Q: The target is a glutathione S-transferase domain protein from Cyanobacteriota: MEAITMELLYRIAPVADVHAAKAQGYFESADLAAEGFIHCSFLHQVIGVSRRHYAGQQGLVLFSIDPAAVDCEIRVENTSGGTELYPHIYGRVPWAAVKQVYEDTYDQAGMFTLPVELR

The starting nanobody, numbered sequentially along its chain, is: QVQLQESGGGLVQAGGSLRLSCAASGRTVSDLFVGWFRQAPGKEREFVAAIVARVRMTYDADSVKGRFAISRDNAKNTVYLQMNSLKPEDTAVYYCAAATEYKGLVSPSDYDYWGQGTQVTVSS

In silico complex, binder last:
Amino acid sequence: MEAITMELLYRIAPVADVHAAKAQGYFESADLAAEGFIHCSFLHQVIGVSRRHYAGQQGLVLFSIDPAAVDCEIRVENTSGGTELYPHIYGRVPWAAVKQVYEDTYDQAGMFTLPVELR
Amino acid sequence: QVQLQESGGGLVQAGGSLRLSCAASGRTVSDLFVGWFRQAPGKEREFVAAIVARVRMTYDADSVKGRFAISRDNAKNTVYLQMNSLKPEDTAVYYCAAATEYKGLVSPSDYDYWGQGTQVTVSS
């Protein structure tokens, strides 16, 4: 049987947090502690999230997550009041679920941008 | 071919709870994308919730956020919709739908197989 293909999930995070996640074997974040879940995006939502939540910040990278390797509940829901549903991970992300880390995440003007591979 | 049988509908007071079941045959339910839709008289079919094949990933409509939960029981080859804090506006025929390939999850056109529906009536 062929594997079922799913969209990957994406997370914007400080590079230090991603390095810590690799070293400790899982990613966690302040939103997990405060809200009970990690805010993630589908690919087409990444730039909008960068503008709304990360404006003016530097040192951010993007990483992709395989939802099939996440061992907790993922809910695609609207908690922000907009018109779109966003994926939320209700627990820590095992490092084994991280597919790729992208560090080419800023344009020449210093604005967050999609890595070349994802365009 | 996939066949779906809904059950668990009925009459319930506002504020009450009900659990709908969608029993699947012809395919293992863990290999299906399964959605719940509802249709009130005179309205179009509205997305309620979906669960992704092989993954613990679910989608919820805004109108049911925090009140409904979709789940899957592989041993019984069944998908459930747990409905809590029911309101009169939840009154509708509820349909279970399935797809074997990912095409999206929130549109009726994303699904190839449909159950016959089960009536849920919420009295005030």

A: All structures and binding effects discussed here are computational predictions, not laboratory measurements.

Q: In this starting template, V55 in CDR2 rests on the target's helical P67 and A68, while Y102 in CDR3 grazes target T5 and E7. Is V55P with Y102M deleterious to binding?

A: Yes, it is predicted to be severely deleterious, and no reliable binding pose emerges. Proline restricts the backbone and may distort CDR2, but its effect cannot be separated from that of Y102M.

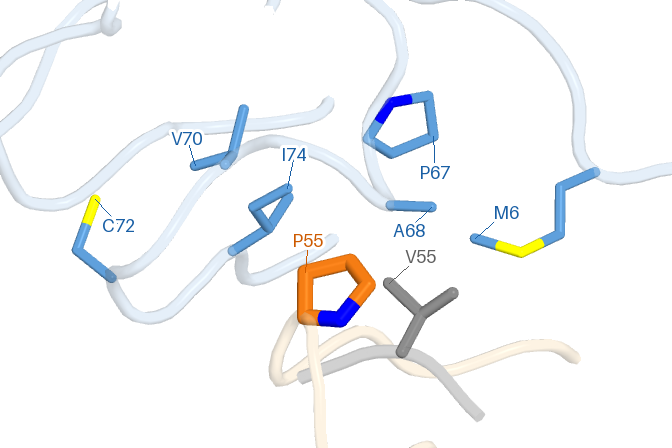
V55P is shown near target P67 and A68, with the old side chain gray, the new one orange and target residues blue. In every panel, a dashed line is a polar contact in that particular model; only those that persist from model to model count as bonds in the text.

Q: Binder T58 forms backbone hydrogen bonds with I74 and V76 on a target strand. Following T58L, plus V55D beside target P67 and A68, how does binding compare with the template?

A: Predicted binding is far worse, with no settled placement. Aspartate may be costly against a nonpolar patch, and leucine favors strands less than threonine does.

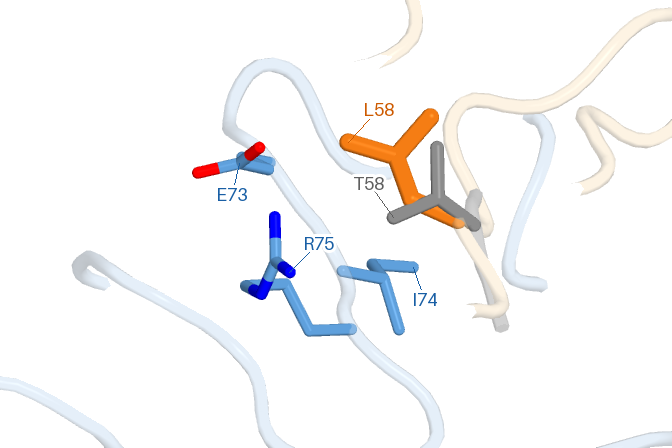
T58L is shown beside target E73, I74 and R75.

Q: In CDR2, R54 lies against target I4, and Y59 against target V76. Is R54L with Y59M predicted to strengthen or weaken binding?

A: To weaken it greatly, leaving the new contacts uncertain. A flexible methionine may be a poor substitute for a flat ring, though R54L could also be responsible.

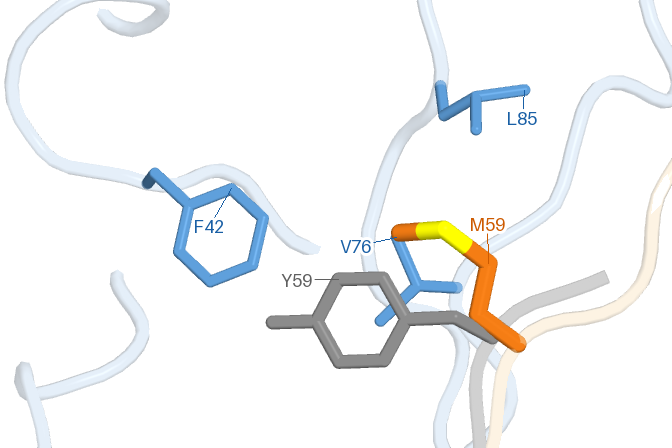
Y59M is shown with target F42, V76 and L85.

Q: Do V55E, facing target P67 and A68, and Y102R, at the light contact with target T5 and E7, improve complementarity?

A: No, modelled binding worsens sharply and the docking is unclear. Both mutations introduce charge, and glutamate plausibly suits the nonpolar helix surface less than valine does.

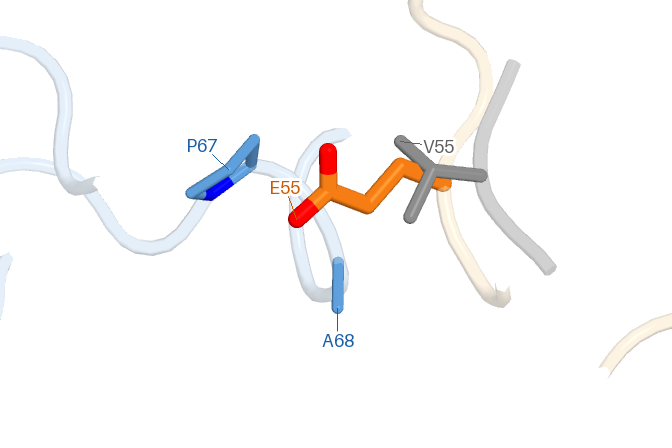
V55E is shown next to target P67 and A68.

Q: Binder R56 touches target C72 and hydrogen-bonds to the backbones of D71 and I74, while binder T58 pairs with the target strand. Is R56Y with T58D deleterious?

A: Yes, strongly so in the prediction, which yields no dependable complex. Tyrosine may lose the bond to target D71, and aspartate, a poor strand former, may loosen the pairing.

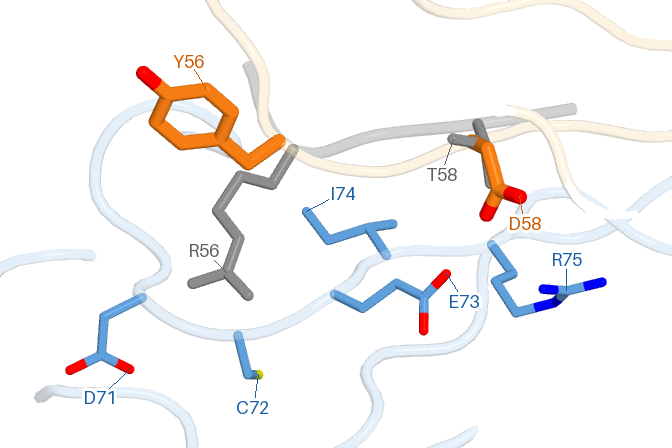
R56Y and T58D are overlaid on the template's pose, along target D71 to R75.

Q: In CDR2, M57 nestles among target F42, I74 and V76, and Y59 also covers V76. Following M57Y and Y59D, how does the binder compare?

A: It is expected to bind far worse than the template, and its position is unresolved. This hydrophobic patch may accept neither a rigid tyrosine in place of methionine nor a charge in place of a ring.

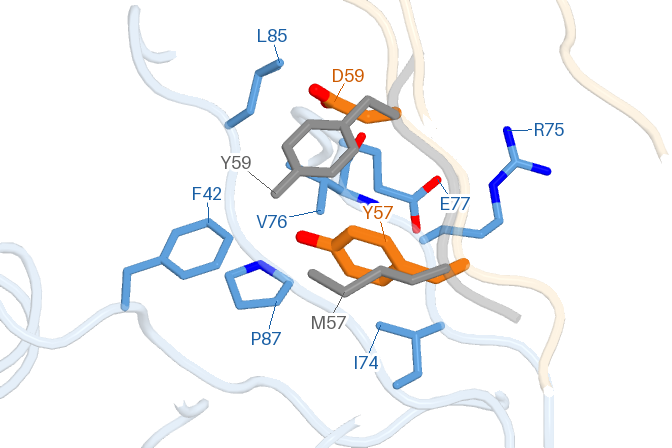
M57Y and Y59D are shown with target F42, I74, V76 and L85.

Q: Binder R54 contacts target I4, and binder V55 meets target P67 and A68. Should R54S with V55L strengthen or weaken binding?

A: The prediction is much weaker binding, without a trustworthy pose. Serine lacks arginine's long packing surface, and leucine may be too large beside the helix.

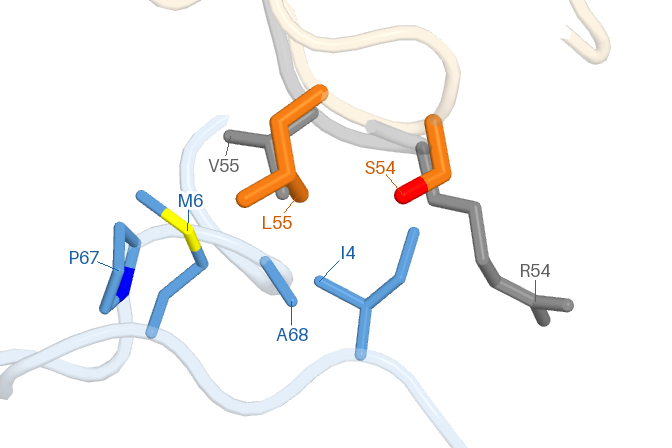
V55L and R54S are shown near target I4, M6, P67 and A68.

Q: Do M57F, at the target's F42, I74 and V76 patch, and T58W, in the backbone pairing with I74 and V76, improve the fit?

A: No, computed binding is far worse, and no clear interface forms. Two adjacent bulky rings may crowd the paired strands.

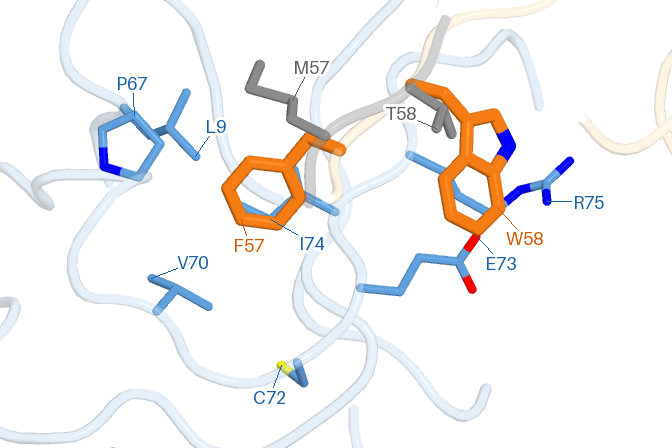
M57F and T58W are laid onto the template's pose near target L9, P67, I74 and R75.

Q: D31 in CDR1 has no persistent target contact, whereas binder Y59 leans on target V76. Is D31G with Y59N deleterious?

A: Yes, the predicted loss is large and the arrangement uncertain. Small, polar asparagine probably covers the valine poorly, although glycine could also loosen CDR1.

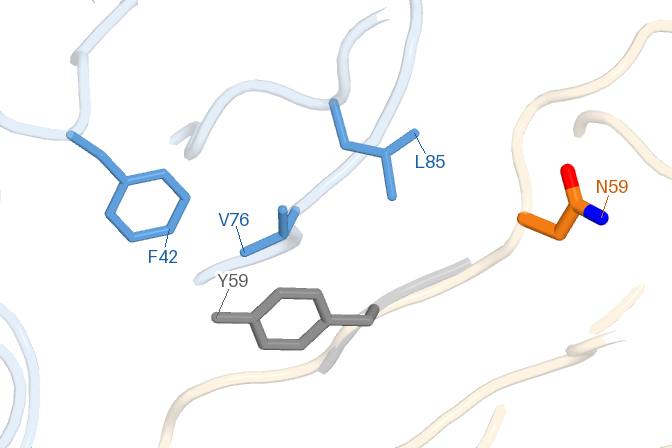
Y59N is overlaid on the template's pose beside target F42, V76 and L85.

Q: Following R54W, at the contact with target I4, and M57L, against target F42, I74 and V76, how does binding compare with the template?

A: It is modelled as far worse, with no convincing pose. Leucine stays hydrophobic but is branched and shorter than methionine, so shape may matter; alternatively, tryptophan may not fit.

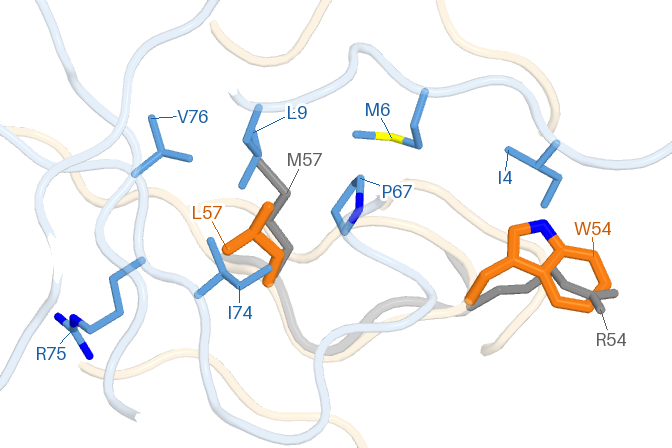
M57L and R54W are laid onto the template's pose near target I4, M6, I74 and V76.

Q: Binder T58 pairs with target I74 and V76, and binder Y59 sits against V76. Is T58V with Y59L predicted to strengthen or weaken binding?

A: To weaken it greatly, and the contacts cannot be assigned. Valine resembles threonine in shape and suits strands, so the lost ring is the likelier cause, though this design does not isolate it.

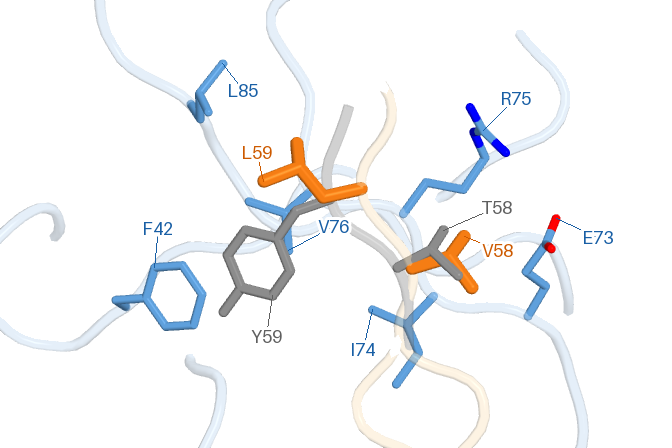
T58V and Y59L are shown with target F42, I74, R75 and V76.

Q: Does R56Y, where arginine meets target D71, C72 and I74, improve complementarity when combined with T58W in the strand pairing?

A: No, predicted binding falls steeply and the binder has no definite placement. Both mutations have fared badly with other partners, suggesting that large rings suit this stretch poorly.

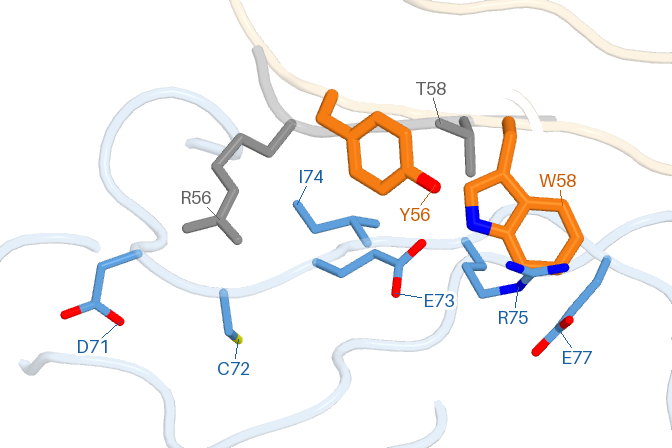
R56Y and T58W are superimposed on the template's pose, along target D71 to R75.

Q: In CDR2, V52 touches target M6, and M57 touches target F42, I74 and V76. Is V52I with M57I deleterious?

A: Yes, highly deleterious by prediction, so the starting sequence remains the template. With no reliable pose, contacts cannot explain why such conservative mutations cost so much; tight shape requirements are one possibility.

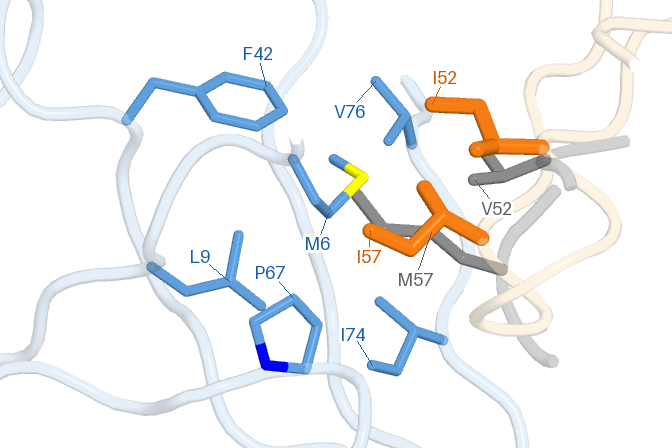
M57I and V52I are shown among target M6, F42, I74 and V76.

Q: Binder Y59 rests on target V76, and binder Y102 only brushes target T5 and E7. Following Y59F and Y102W, how does the binder compare?

A: It is predicted to bind far better and becomes the template. F59 contacts target F42 as well as V76, and W102 lies against target M6, E7 and F42. Binder R54 gains a salt bridge to target E2 and binder R56 reaches target E73, while binder V55 loses target P67.

The two rings probably extend the hydrophobic interface around target F42, one by shedding a hydroxyl and the other by offering more surface. Neither mutation can be credited alone.

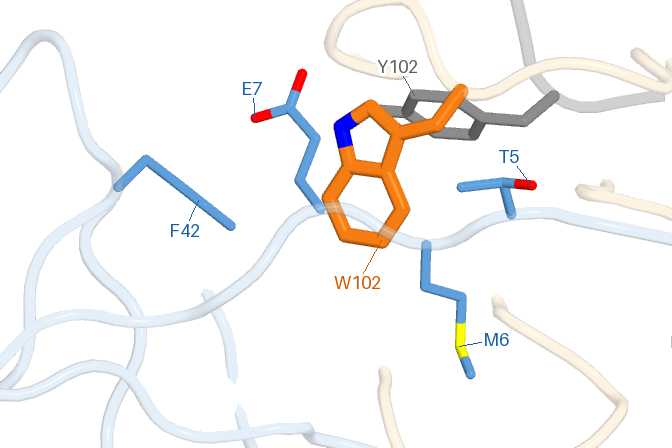
Y102W is shown with target T5, M6, E7 and F42.

Q: In this template, F33 in CDR1 contacts target I4 and M6, and binder T58 pairs with target I74 and V76. Should F33H with T58Q strengthen or weaken binding?

A: It is predicted to strengthen it, and both mutations join the template. H33 hydrogen-bonds to the backbone of target T5, and Q58 preserves the strand pairing. Binder R27 and T100 gain hydrogen bonds to target E2, which loses its salt bridge with binder R54, and binder D60 regains a salt bridge to target R75 seen in the starting design.

Histidine may help by giving the target loop a polar partner. The pairing at binder position 58 uses backbone atoms, which could explain why threonine is replaceable.

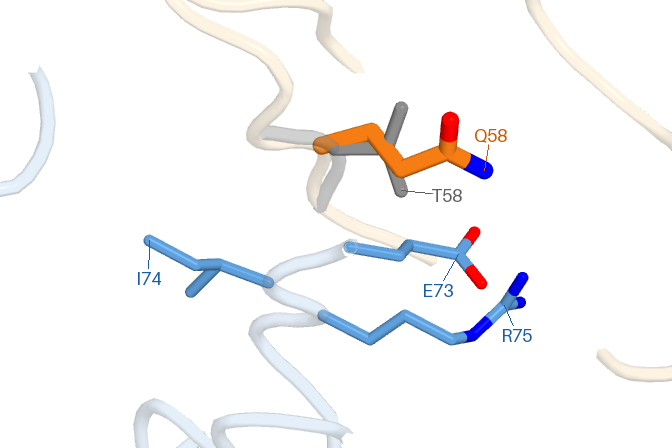
T58Q is shown beside target E73, I74 and R75.

Q: Binder R56 now lies along target C72 and E73 and pairs with I74, while binder F59 covers target F42 and V76. Do R56H and F59L improve complementarity?

A: No, computed binding is far worse, so the template stays. H56 keeps the backbone bond but loses the packing against target C72 and E73, and L59 reaches only target V76. Both replacements seem too short to cover the same surface.

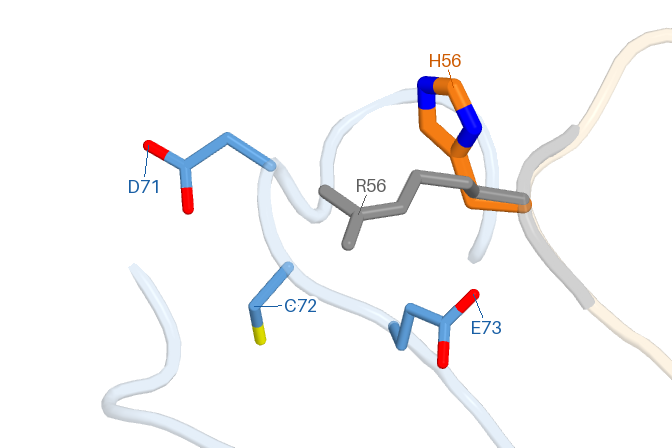
R56H is shown near target D71, C72 and E73.

Q: In CDR3, E101 just skims target T5, and S109 makes no lasting target contact. Is E101K with S109G deleterious?

A: No, it is predicted to be advantageous, and both mutations are kept. K101 still only grazes target T5 and G109 has no steady partner, so contacts do not explain the gain. A positive charge might better suit this acidic target, or glycine might relax the loop.

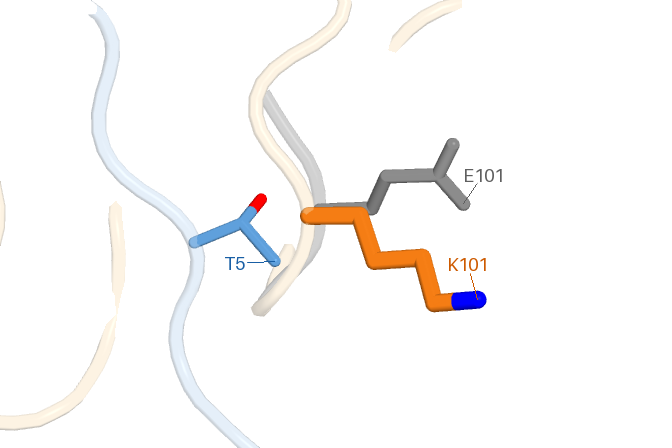
E101K is shown next to target T5.

Q: Which design is best overall?

A: The one carrying F33H, T58Q, Y59F, E101K, Y102W and S109G, which has a confidently modelled interface and far better predicted binding than the start: QVQLQESGGGLVQAGGSLRLSCAASGRTVSDLHVGWFRQAPGKEREFVAAIVARVRMQFDADSVKGRFAISRDNAKNTVYLQMNSLKPEDTAVYYCAAATKWKGLVSPGDYDYWGQGTQVTVSS

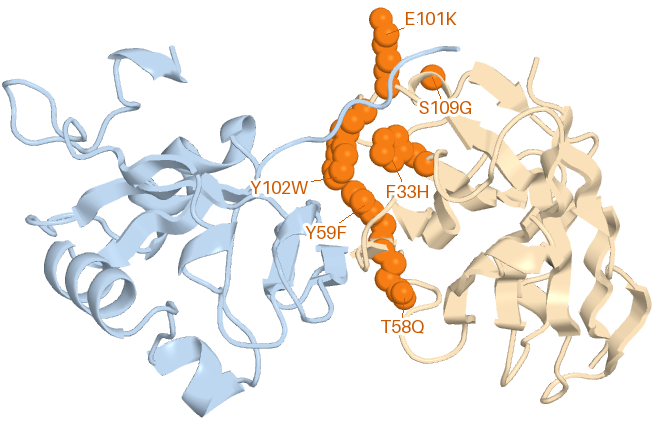
The final complex is shown with the target pale blue, the binder pale orange and the mutated side chains as orange spheres.

Q: What does this target want from a binder?

A: The predictions favor backbone pairing of binder positions 56, 58 and 60 with target I74 and V76, alongside a hydrophobic cluster around target F42 made of flexible M57 and aromatic F59 and W102. They favor keeping small nonpolar valines at binder positions 52 and 55, and long arginines at 54 and 56. Polar contacts flank this core: binder R27, H33 and T100 bond to the target's N-terminal loop, while binder D60, D62 and K65 meet target R75, N78 and E77, respectively.

They disfavor designs with proline or acidic residues at binder position 55, rings at 56, branched or aromatic replacements at 57, hydrophobic or acidic residues instead of glutamine or threonine at 58, or no ring at 59. Because the mutations all come in pairs, each single-position preference remains an inference.